Nanobody design against a 2-oxoglutarate oxidoreductase delta subunit

The starting design is a 120-residue nanobody that sits against the delta subunit of an archaeal 2-oxoglutarate oxidoreductase, using both its CDR loops and its framework. Structures and binding effects here are all computed, not measured, and may be mistaken.

Target sequence: MSLNQQTQVSTRGKKSFEVLVIKDRCKECSLCIELCPPKILERDSSYNRFGYRPTRVTDNSKCVGCRICEYACPEFAIFVKEVKQ

Starting nanobody: EVQLAESGGGLVEPGGSLRLSCAASGRGVSFIFLGWGRQAPGKQRELVATILITGQLVYVDSVKGRFTISRDNAKNTVYLQMNSLKPEDTAVYYCNALARGLTGRRYLSWGQGTQVTVSS

The predicted pose of the binder on its target:
Amino acid sequence: MSLNQQTQVSTRGKKSFEVLVIKDRCKECSLCIELCPPKILERDSSYNRFGYRPTRVTDNSKCVGCRICEYACPEFAIFVKEVKQ
Amino acid sequence: EVQLAESGGGLVEPGGSLRLSCAASGRGVSFIFLGWGRQAPGKQRELVATILITGQLVYVDSVKGRFTISRDNAKNTVYLQMNSLKPEDTAVYYCNALARGLTGRRYLSWGQGTQVTVSS
């Protein structure tokens, strides 16, 4: 069996990632949106309880797990979690 | 504040190579990441390659295997080795940095850019 993703397909082919947003922490700085390589983050049309439009995830399946958004957020409002399945 | 100085752009034929350099400096900052983005005419600026503070390297798929990011461990100087260049790689290439200042504030900075043109 060549795991079609065995040796030359990274374990990334088996790993999934979830981007989590704590909406009430977000203050609309847009760093995560600007920096996301697969461009899966955007401004929500809704407001959080402090009047900001938080970040929302458009297509979680395209997240590559780089955690750039997490490192960039000054409000600690966005995180990347590996989904173990 | 953060200062970014790029060099190394130019005109090159398809299949050729270029090496970009960026010297990053800033009084009272530490760098969360250093990297390269690019903007082609009529397109949005995209990240190309990044070195995270953890040492992890992040590339967009279109350049994997062709571009290599590295840094000088003694300085905050980052390099982008670009091999097997294609006309689609034509863009202004920007050094970027996310820095954390003394107050904990994050600063996203982009350099002035260096033009890379891949044309026969």
């Amino acid at each position: 069996m060549s795991l079609n993703q065995q040796t030359q397909v990274s374990t990334r082919g088996k790993k999934s990632f979830e981007v989590l947003v704590i909406k009430d922490r977000c203050k609309e700085c847009s760093l995560c949106i600007e920096l996301c390589p697969p461009k899966i983050l955007e401004r929500d049309s809704s407001y959080n309880r402090f009047g900001y439009r938080p970040t929302r995830v458009t297509d979680n399946s395209k997240c590559v797990g780089c955690r750039i958004c997490e490192y960039a957020c000054p409000e600690f409002a966005i995180f990347v979690k590996e989904v173990k399945q | 504040e953060v200062q970014l100085a790029e060099s190394g752009g130019g005109l090159v034929e398809p299949g050729g190579s270029l090496r970009l350099s960026c010297a990053a400096s800033g009084r009272g900052v530490s760098f969360i990441f250093l990297g390269w983005g690019r903007q082609a005419p009529g397109k949005q600026r995209e990240l190309v390659a990044t070195i995270l503070i953890t040492g992890q390297l992040v590339y967009v798929d279109s350049v994997k295997g062709r571009f290599t990011i590295s840094r000088d461990n003694a300085k905050n100087t980052v390099y982008l080795q670009m091999n097997s260049l294609k006309p689609e790689d034509t863009a202004v290439y920007y050094c970027n940095a996310l820095a954390r200042g003394l107050t904990g504030r994050r600063y996203l900075s982009w350099g002035q850019g260096t033009q890379v043109t891949v044309s026969s």

Residues are numbered sequentially along each chain, not by an antibody scheme. The nanobody's Ile32, Phe33, Leu52, Val58 and Leu98 cover a largely nonpolar target surface around Ile68, Tyr71 and Ala72, and its Arg106 hydrogen-bonds to the backbone of Tyr71. Its Phe33, Leu47 and Leu108 meet a second patch, formed by the target's Leu31, Leu35 and Pro37. From the framework, Arg45 makes a salt bridge and Trp110 a hydrogen bond to the target's Glu34. Every mutation is in the nanobody, and each design is compared with the baseline, the best design so far.

L52F is evaluated for its effect on binding, and the predicted call is neutral. In CDR2, phenylalanine lies against the target's Ile68 and Tyr71, as leucine does, while the nanobody's Ile32 loses touch with Tyr71. The larger ring seems to trade one nonpolar contact for another, and the baseline stays.

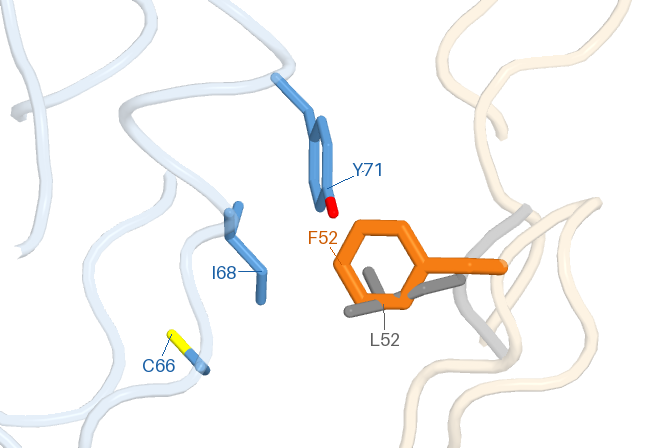
L52F beside the target's Cys66, Ile68 and Tyr71, with the old side chain gray, the new one orange and target residues blue. Here and below, any dashes link polar atoms that lie close in one sampled model; the text follows the consensus of the predictions, so the two can differ.

Where I32R+F33M is made in CDR1, predicted affinity is about preserved. Methionine, flexible and nonpolar, takes over phenylalanine's contacts with the target's Leu35 and Ile68, so a ring appears unnecessary here. Arg32 only grazes the target's Tyr71, which isoleucine rests against. Neither mutation is kept.

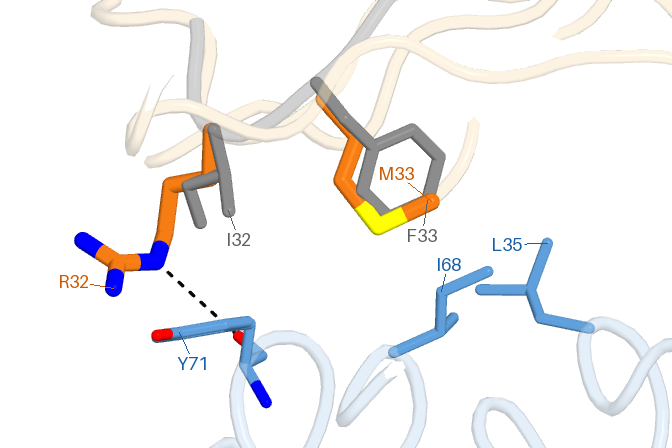
I32R+F33M with the target's Leu35, Ile68 and Tyr71.

What Q56R+Y107E is predicted to do to binding is strengthen it. Gln56 in CDR2 hardly reaches the target, whereas arginine lies along the target's Cys66 and hydrogen-bonds to the backbone of Val64 and Gly65. Its long side chain ends in donors well suited to exposed carbonyls. Position 107 in CDR3 makes no lasting contact either way. Elsewhere, the nanobody's Glu46 gains a salt bridge to the target's Lys39, and some nonpolar contacts rearrange. Arg56 is the likelier contributor, though it is not isolated. This design becomes the baseline.

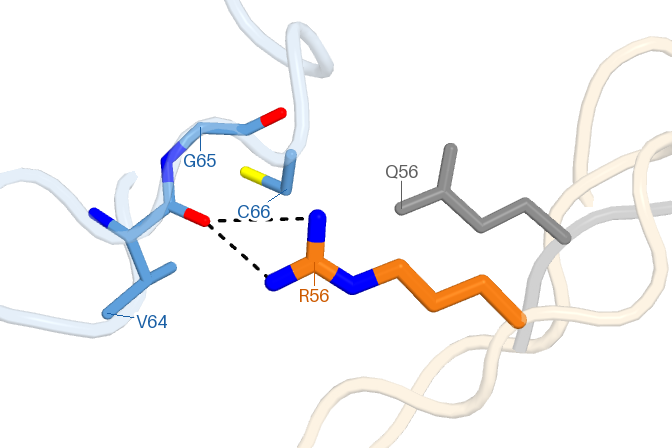
Q56R with the target's Val64, Gly65 and Cys66.

For T50N+L52I, both in CDR2, the computed call is unfavorable. Thr50 touches the target's Ile68, while the more polar asparagine finds no stable partner. Ile52 reaches both Ile68 and Tyr71, but the pose shifts, and the framework loses its salt bridges to the target's Glu34 and Lys39. The added packing apparently cannot make up for this, and the pair is dropped.

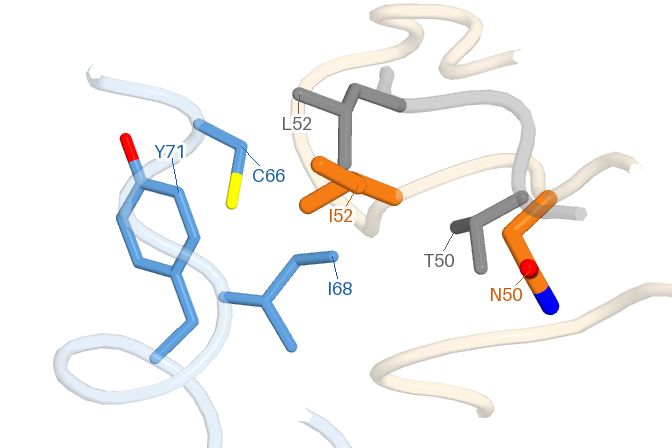
T50N+L52I with the target's Cys66, Ile68 and Tyr71.

With L98F+R106Y in CDR3, predicted affinity falls steeply. No reliable pose emerges, so we can only consider what is removed. Leu98 rests on the target's Tyr71 and Ala72, while Arg106 bonds to the backbone of Tyr71 and Cys73 and leans on Phe76. Tyrosine probably cannot reproduce arginine's spread of hydrogen bonds. The baseline stands.

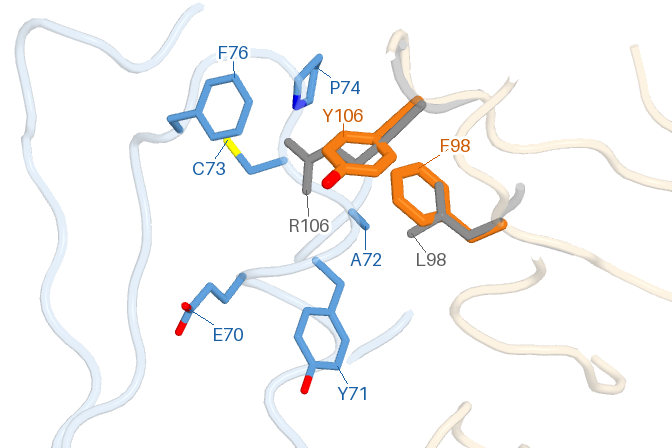
L98F+R106Y laid onto the baseline pose, with target residues Glu70 through Pro74 and Phe76.

The expected effect of L98F+L108F, also in CDR3, is to weaken binding. Phe98 keeps leucine's contacts with the target's Tyr71 and Ala72, and Phe108 extends from the target's Leu31 to Leu35. However, the nanobody's Arg45 loses its salt bridge to Glu34, perhaps because the added bulk changes how the framework seats. The design is set aside, but its surviving pose suggests that R106Y contributes to the previous collapse.

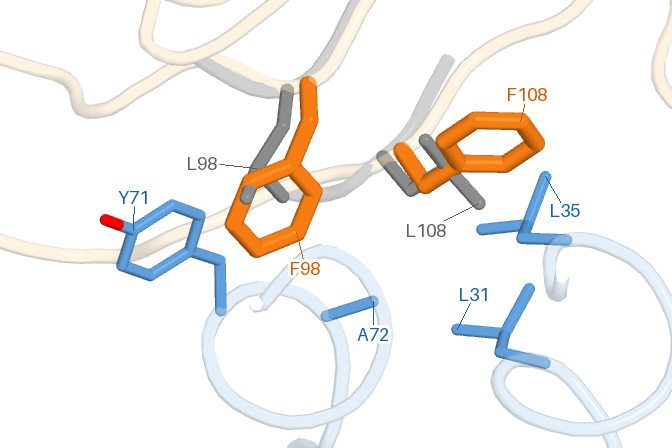
L98F+L108F with the target's Leu31, Leu35, Tyr71 and Ala72.

R56Y+Y59F+L98Y+R106L is evaluated next, and the predicted call is unfavorable. The complex has no dependable pose. Both arginines that bond to the target's backbone are replaced, along with Leu98 and Tyr59, a CDR2 residue that only brushes the target's Pro37. Losing those hydrogen bonds is a plausible cause, but the mutations cannot be separated, and none is kept.

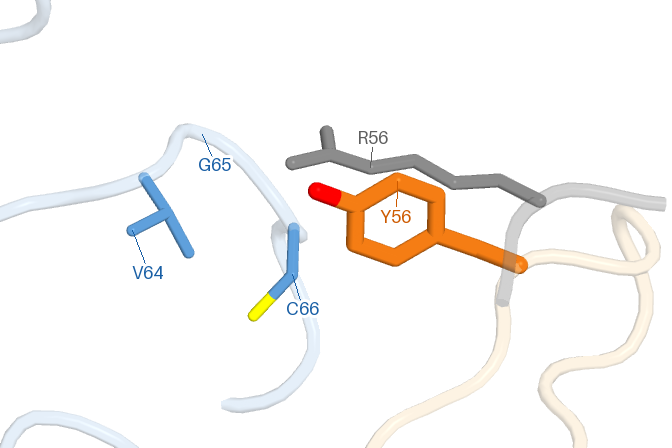
R56Y with the target's Val64, Gly65 and Cys66.

Where L52F+L108F is made, modelled affinity climbs. Phe52 spans the target's Ile68 and Tyr71, where the baseline's leucine reaches only Ile68. Phe108 likewise covers the target's Leu35 as well as Leu31. The nanobody's Arg56 exchanges its backbone partner Val64 for Cys66, and Ile32 leaves Tyr71. Broader coverage of both nonpolar patches probably explains the gain. Each mutation has appeared before without an improvement, so context matters. The pair joins the baseline.

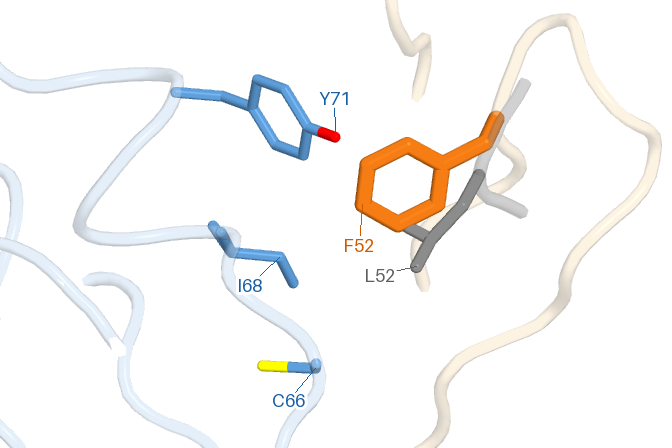
L52F with the target's Cys66, Ile68 and Tyr71.

What R56M+F108G does to predicted binding is weaken it greatly. No pose can be trusted. Methionine cannot donate Arg56's hydrogen bonds to the target's Gly65 and Cys66, and glycine has no side chain to cover the target's Leu31 and Leu35. Weakening separate parts of the interface together is probably too much, and the baseline holds.

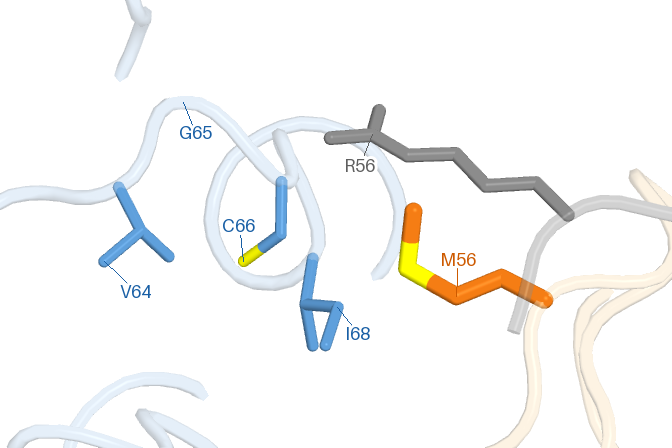
R56M with the target's Val64, Gly65, Cys66 and Ile68.

For I32Y+V58T+L98D+F108L, the computed call is strongly unfavorable. Again the pose is uncertain. Ile32 has no steady contact to lose, but threonine brings a hydroxyl to where Val58 meets the target's Cys66 and Ile68, aspartate puts a charge beside Tyr71 and Ala72, and position 108 gives up its ring. These three changes plausibly erode nonpolar packing, and the design is discarded.

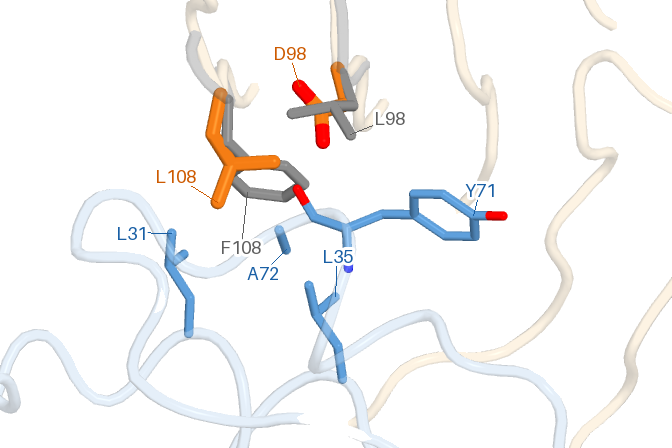
L98D and F108L laid onto the baseline pose, with the target's Leu31, Leu35, Tyr71 and Ala72.

Where R56M+L98N is made, predicted affinity slips. Met56 settles on the target's Ile68 in place of arginine's backbone bonds, and Asn98 exchanges leucine's packing for a hydrogen bond to the backbone of the target's Ala72. The pose moves, and both framework salt bridges break. This design is not kept either, though its milder loss suggests that F108G matters in the earlier R56M pairing.

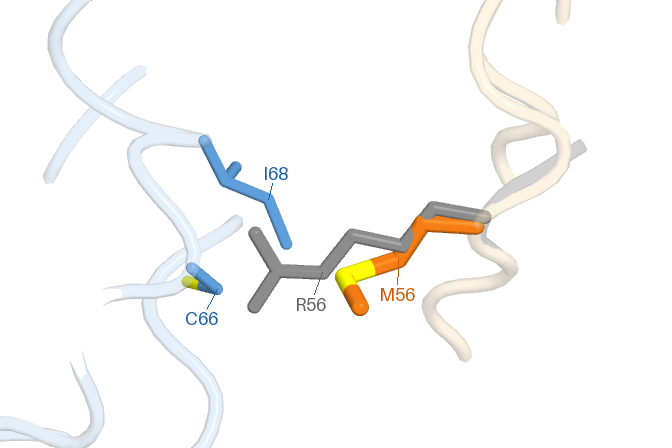
R56M with the target's Cys66 and Ile68, the baseline nanobody laid onto the new pose.

What F31Y is expected to do to binding is leave it about as is. This CDR1 position has no lasting target contact with either ring, so the added hydroxyl has no evident partner. The baseline is unchanged.

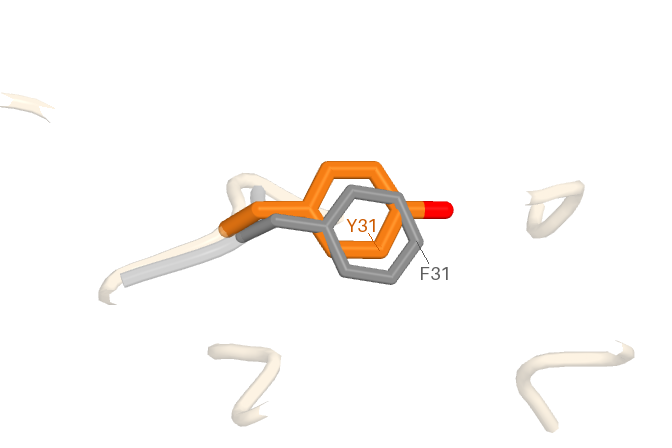
F31Y, with no target residue near enough to draw.

F33Y+L98R+R106Y+F108W is evaluated, and the predicted call is strongly unfavorable. No convincing pose is found. The mutations add a hydroxyl near the target's Ile68, a charge near Ala72 and a bulkier ring over Leu31 and Leu35, while removing Arg106's bond to the backbone of Tyr71. An arginine at 98 apparently does not compensate in this combination, and nothing carries forward.

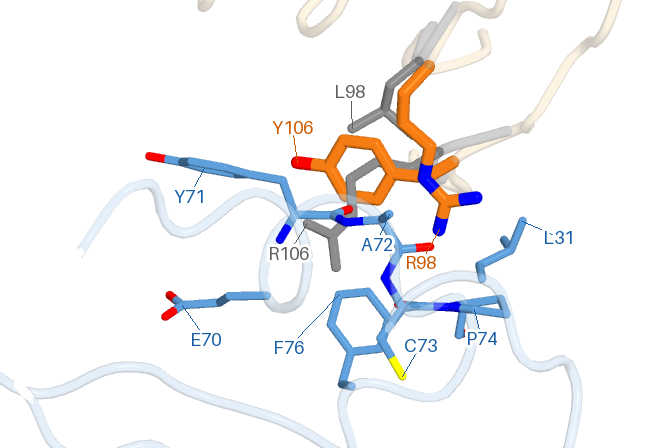
L98R and R106Y laid onto the baseline pose, with the target's Leu31, Glu70 through Pro74, and Phe76.

With F33L+R56D+L98E+R106D, computed affinity drops sharply. The pose is again unresolved. Besides shrinking the side chain that meets the target's Ile68, this design puts carboxylates in place of Leu98 and both backbone-binding arginines. Carboxylates cannot donate hydrogen bonds to carbonyls and are costly to bury, which may explain the loss. The baseline remains.

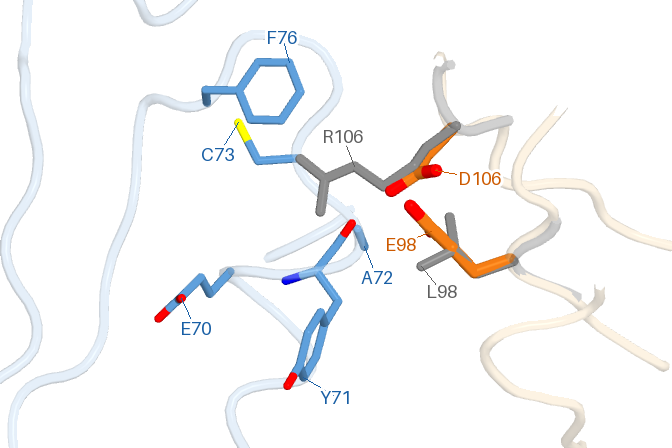
L98E and R106D laid onto the baseline pose, with target residues Glu70 through Cys73 and Phe76.

The modelled effect of F31Y+L34M+T54D+G101T is to strengthen binding. These positions, spread over the three CDRs, make no steady target contact before or after. The nanobody's Ile32 regains the target's Tyr71, while Leu98 loses Ala72. The contacts do not explain the gain, although F31Y's neutrality alone points toward the other mutations or the combination. All four enter the baseline.

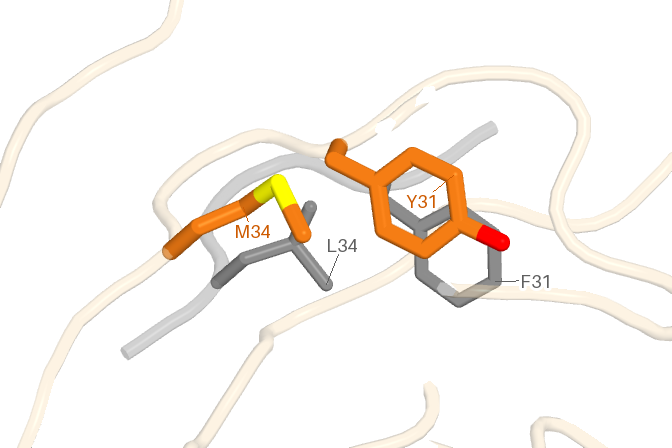
The nanobody's F31Y and L34M, with no target residue close enough to show.

For T50F+R56D in CDR2, the predicted call is unfavorable. Phe50 adds the target's Cys66 to threonine's contact with Ile68. Asp56 gives up arginine's backbone bond to Cys66, instead forming a salt bridge with the target's Arg67 and a hydrogen bond with Tyr71. These look attractive locally, but the pose shifts and both framework salt bridges are lost, which probably outweighs them. The pair is left behind.

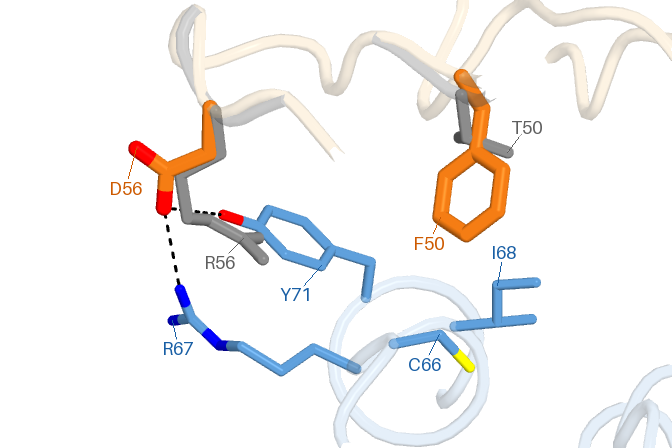
T50F+R56D with the target's Cys66, Arg67, Ile68 and Tyr71, the baseline nanobody laid onto the new pose.

Where N96L is made, at the base of CDR3, predicted affinity climbs. Both side chains only skim the target's Leu35. The nanobody's Glu46 now also lies against the target's Lys39, and Ile32 leaves Tyr71. Leucine may suit the nonpolar surroundings better than an amide, though the contacts offer little explanation. The mutation is kept.

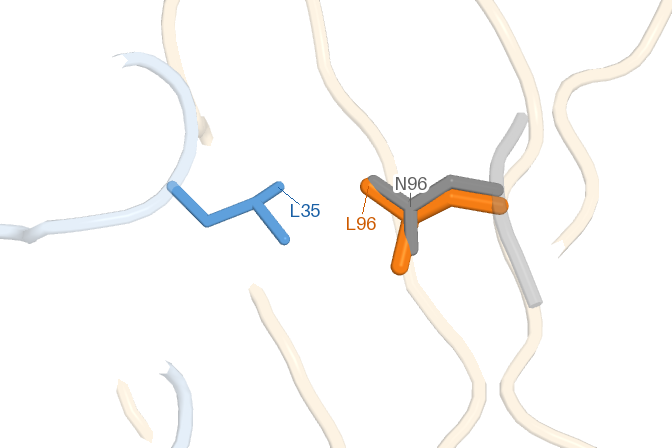
N96L with the target's Leu35.

That design is the best overall, and it is predicted to bind far better than the start, with a confidently modelled interface. It carries F31Y+L34M+L52F+T54D+Q56R+N96L+G101T+Y107E+L108F.

Final nanobody: EVQLAESGGGLVEPGGSLRLSCAASGRGVSYIFMGWGRQAPGKQRELVATIFIDGRLVYVDSVKGRFTISRDNAKNTVYLQMNSLKPEDTAVYYCLALARTLTGRREFSWGQGTQVTVSS

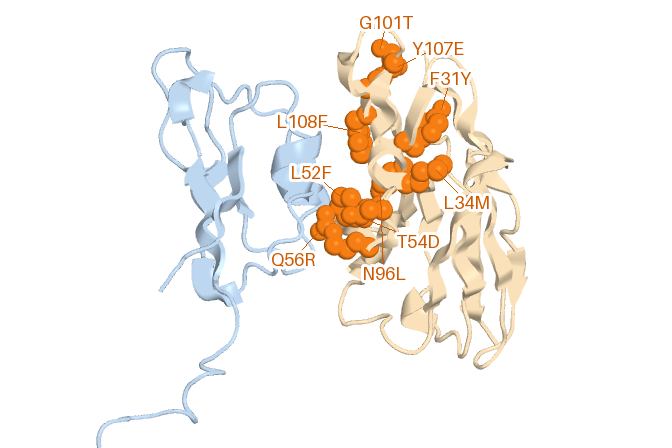
The final complex, with the target pale blue, the nanobody pale orange and side chains that differ from the start as orange spheres.

For this target, the predictions favor nonpolar coverage of two patches, flanked by polar contacts. The nanobody's Phe33, Thr50, Phe52, Val58 and Leu98 cover the target's Ile68 and Tyr71, while its Leu47, Val60, Phe108 and Trp110 cover Leu31, Leu35 and Pro37. Phenylalanines at 52 and 108 do well together. Arginines at 56 and 106 suit the target's exposed backbone near Cys66 and near Tyr71 and Cys73, and the framework's Arg45 and Glu46 supply opposite charges for the target's Glu34 and Lys39.

The predictions argue against replacing Leu98 or either loop arginine, or stripping the side chain from 108, although these changes are only ever seen alongside others. They also disfavor new local contacts that cost the framework its hold: every design seen to lose the salt bridge between the nanobody's Arg45 and the target's Glu34 is predicted to bind more weakly.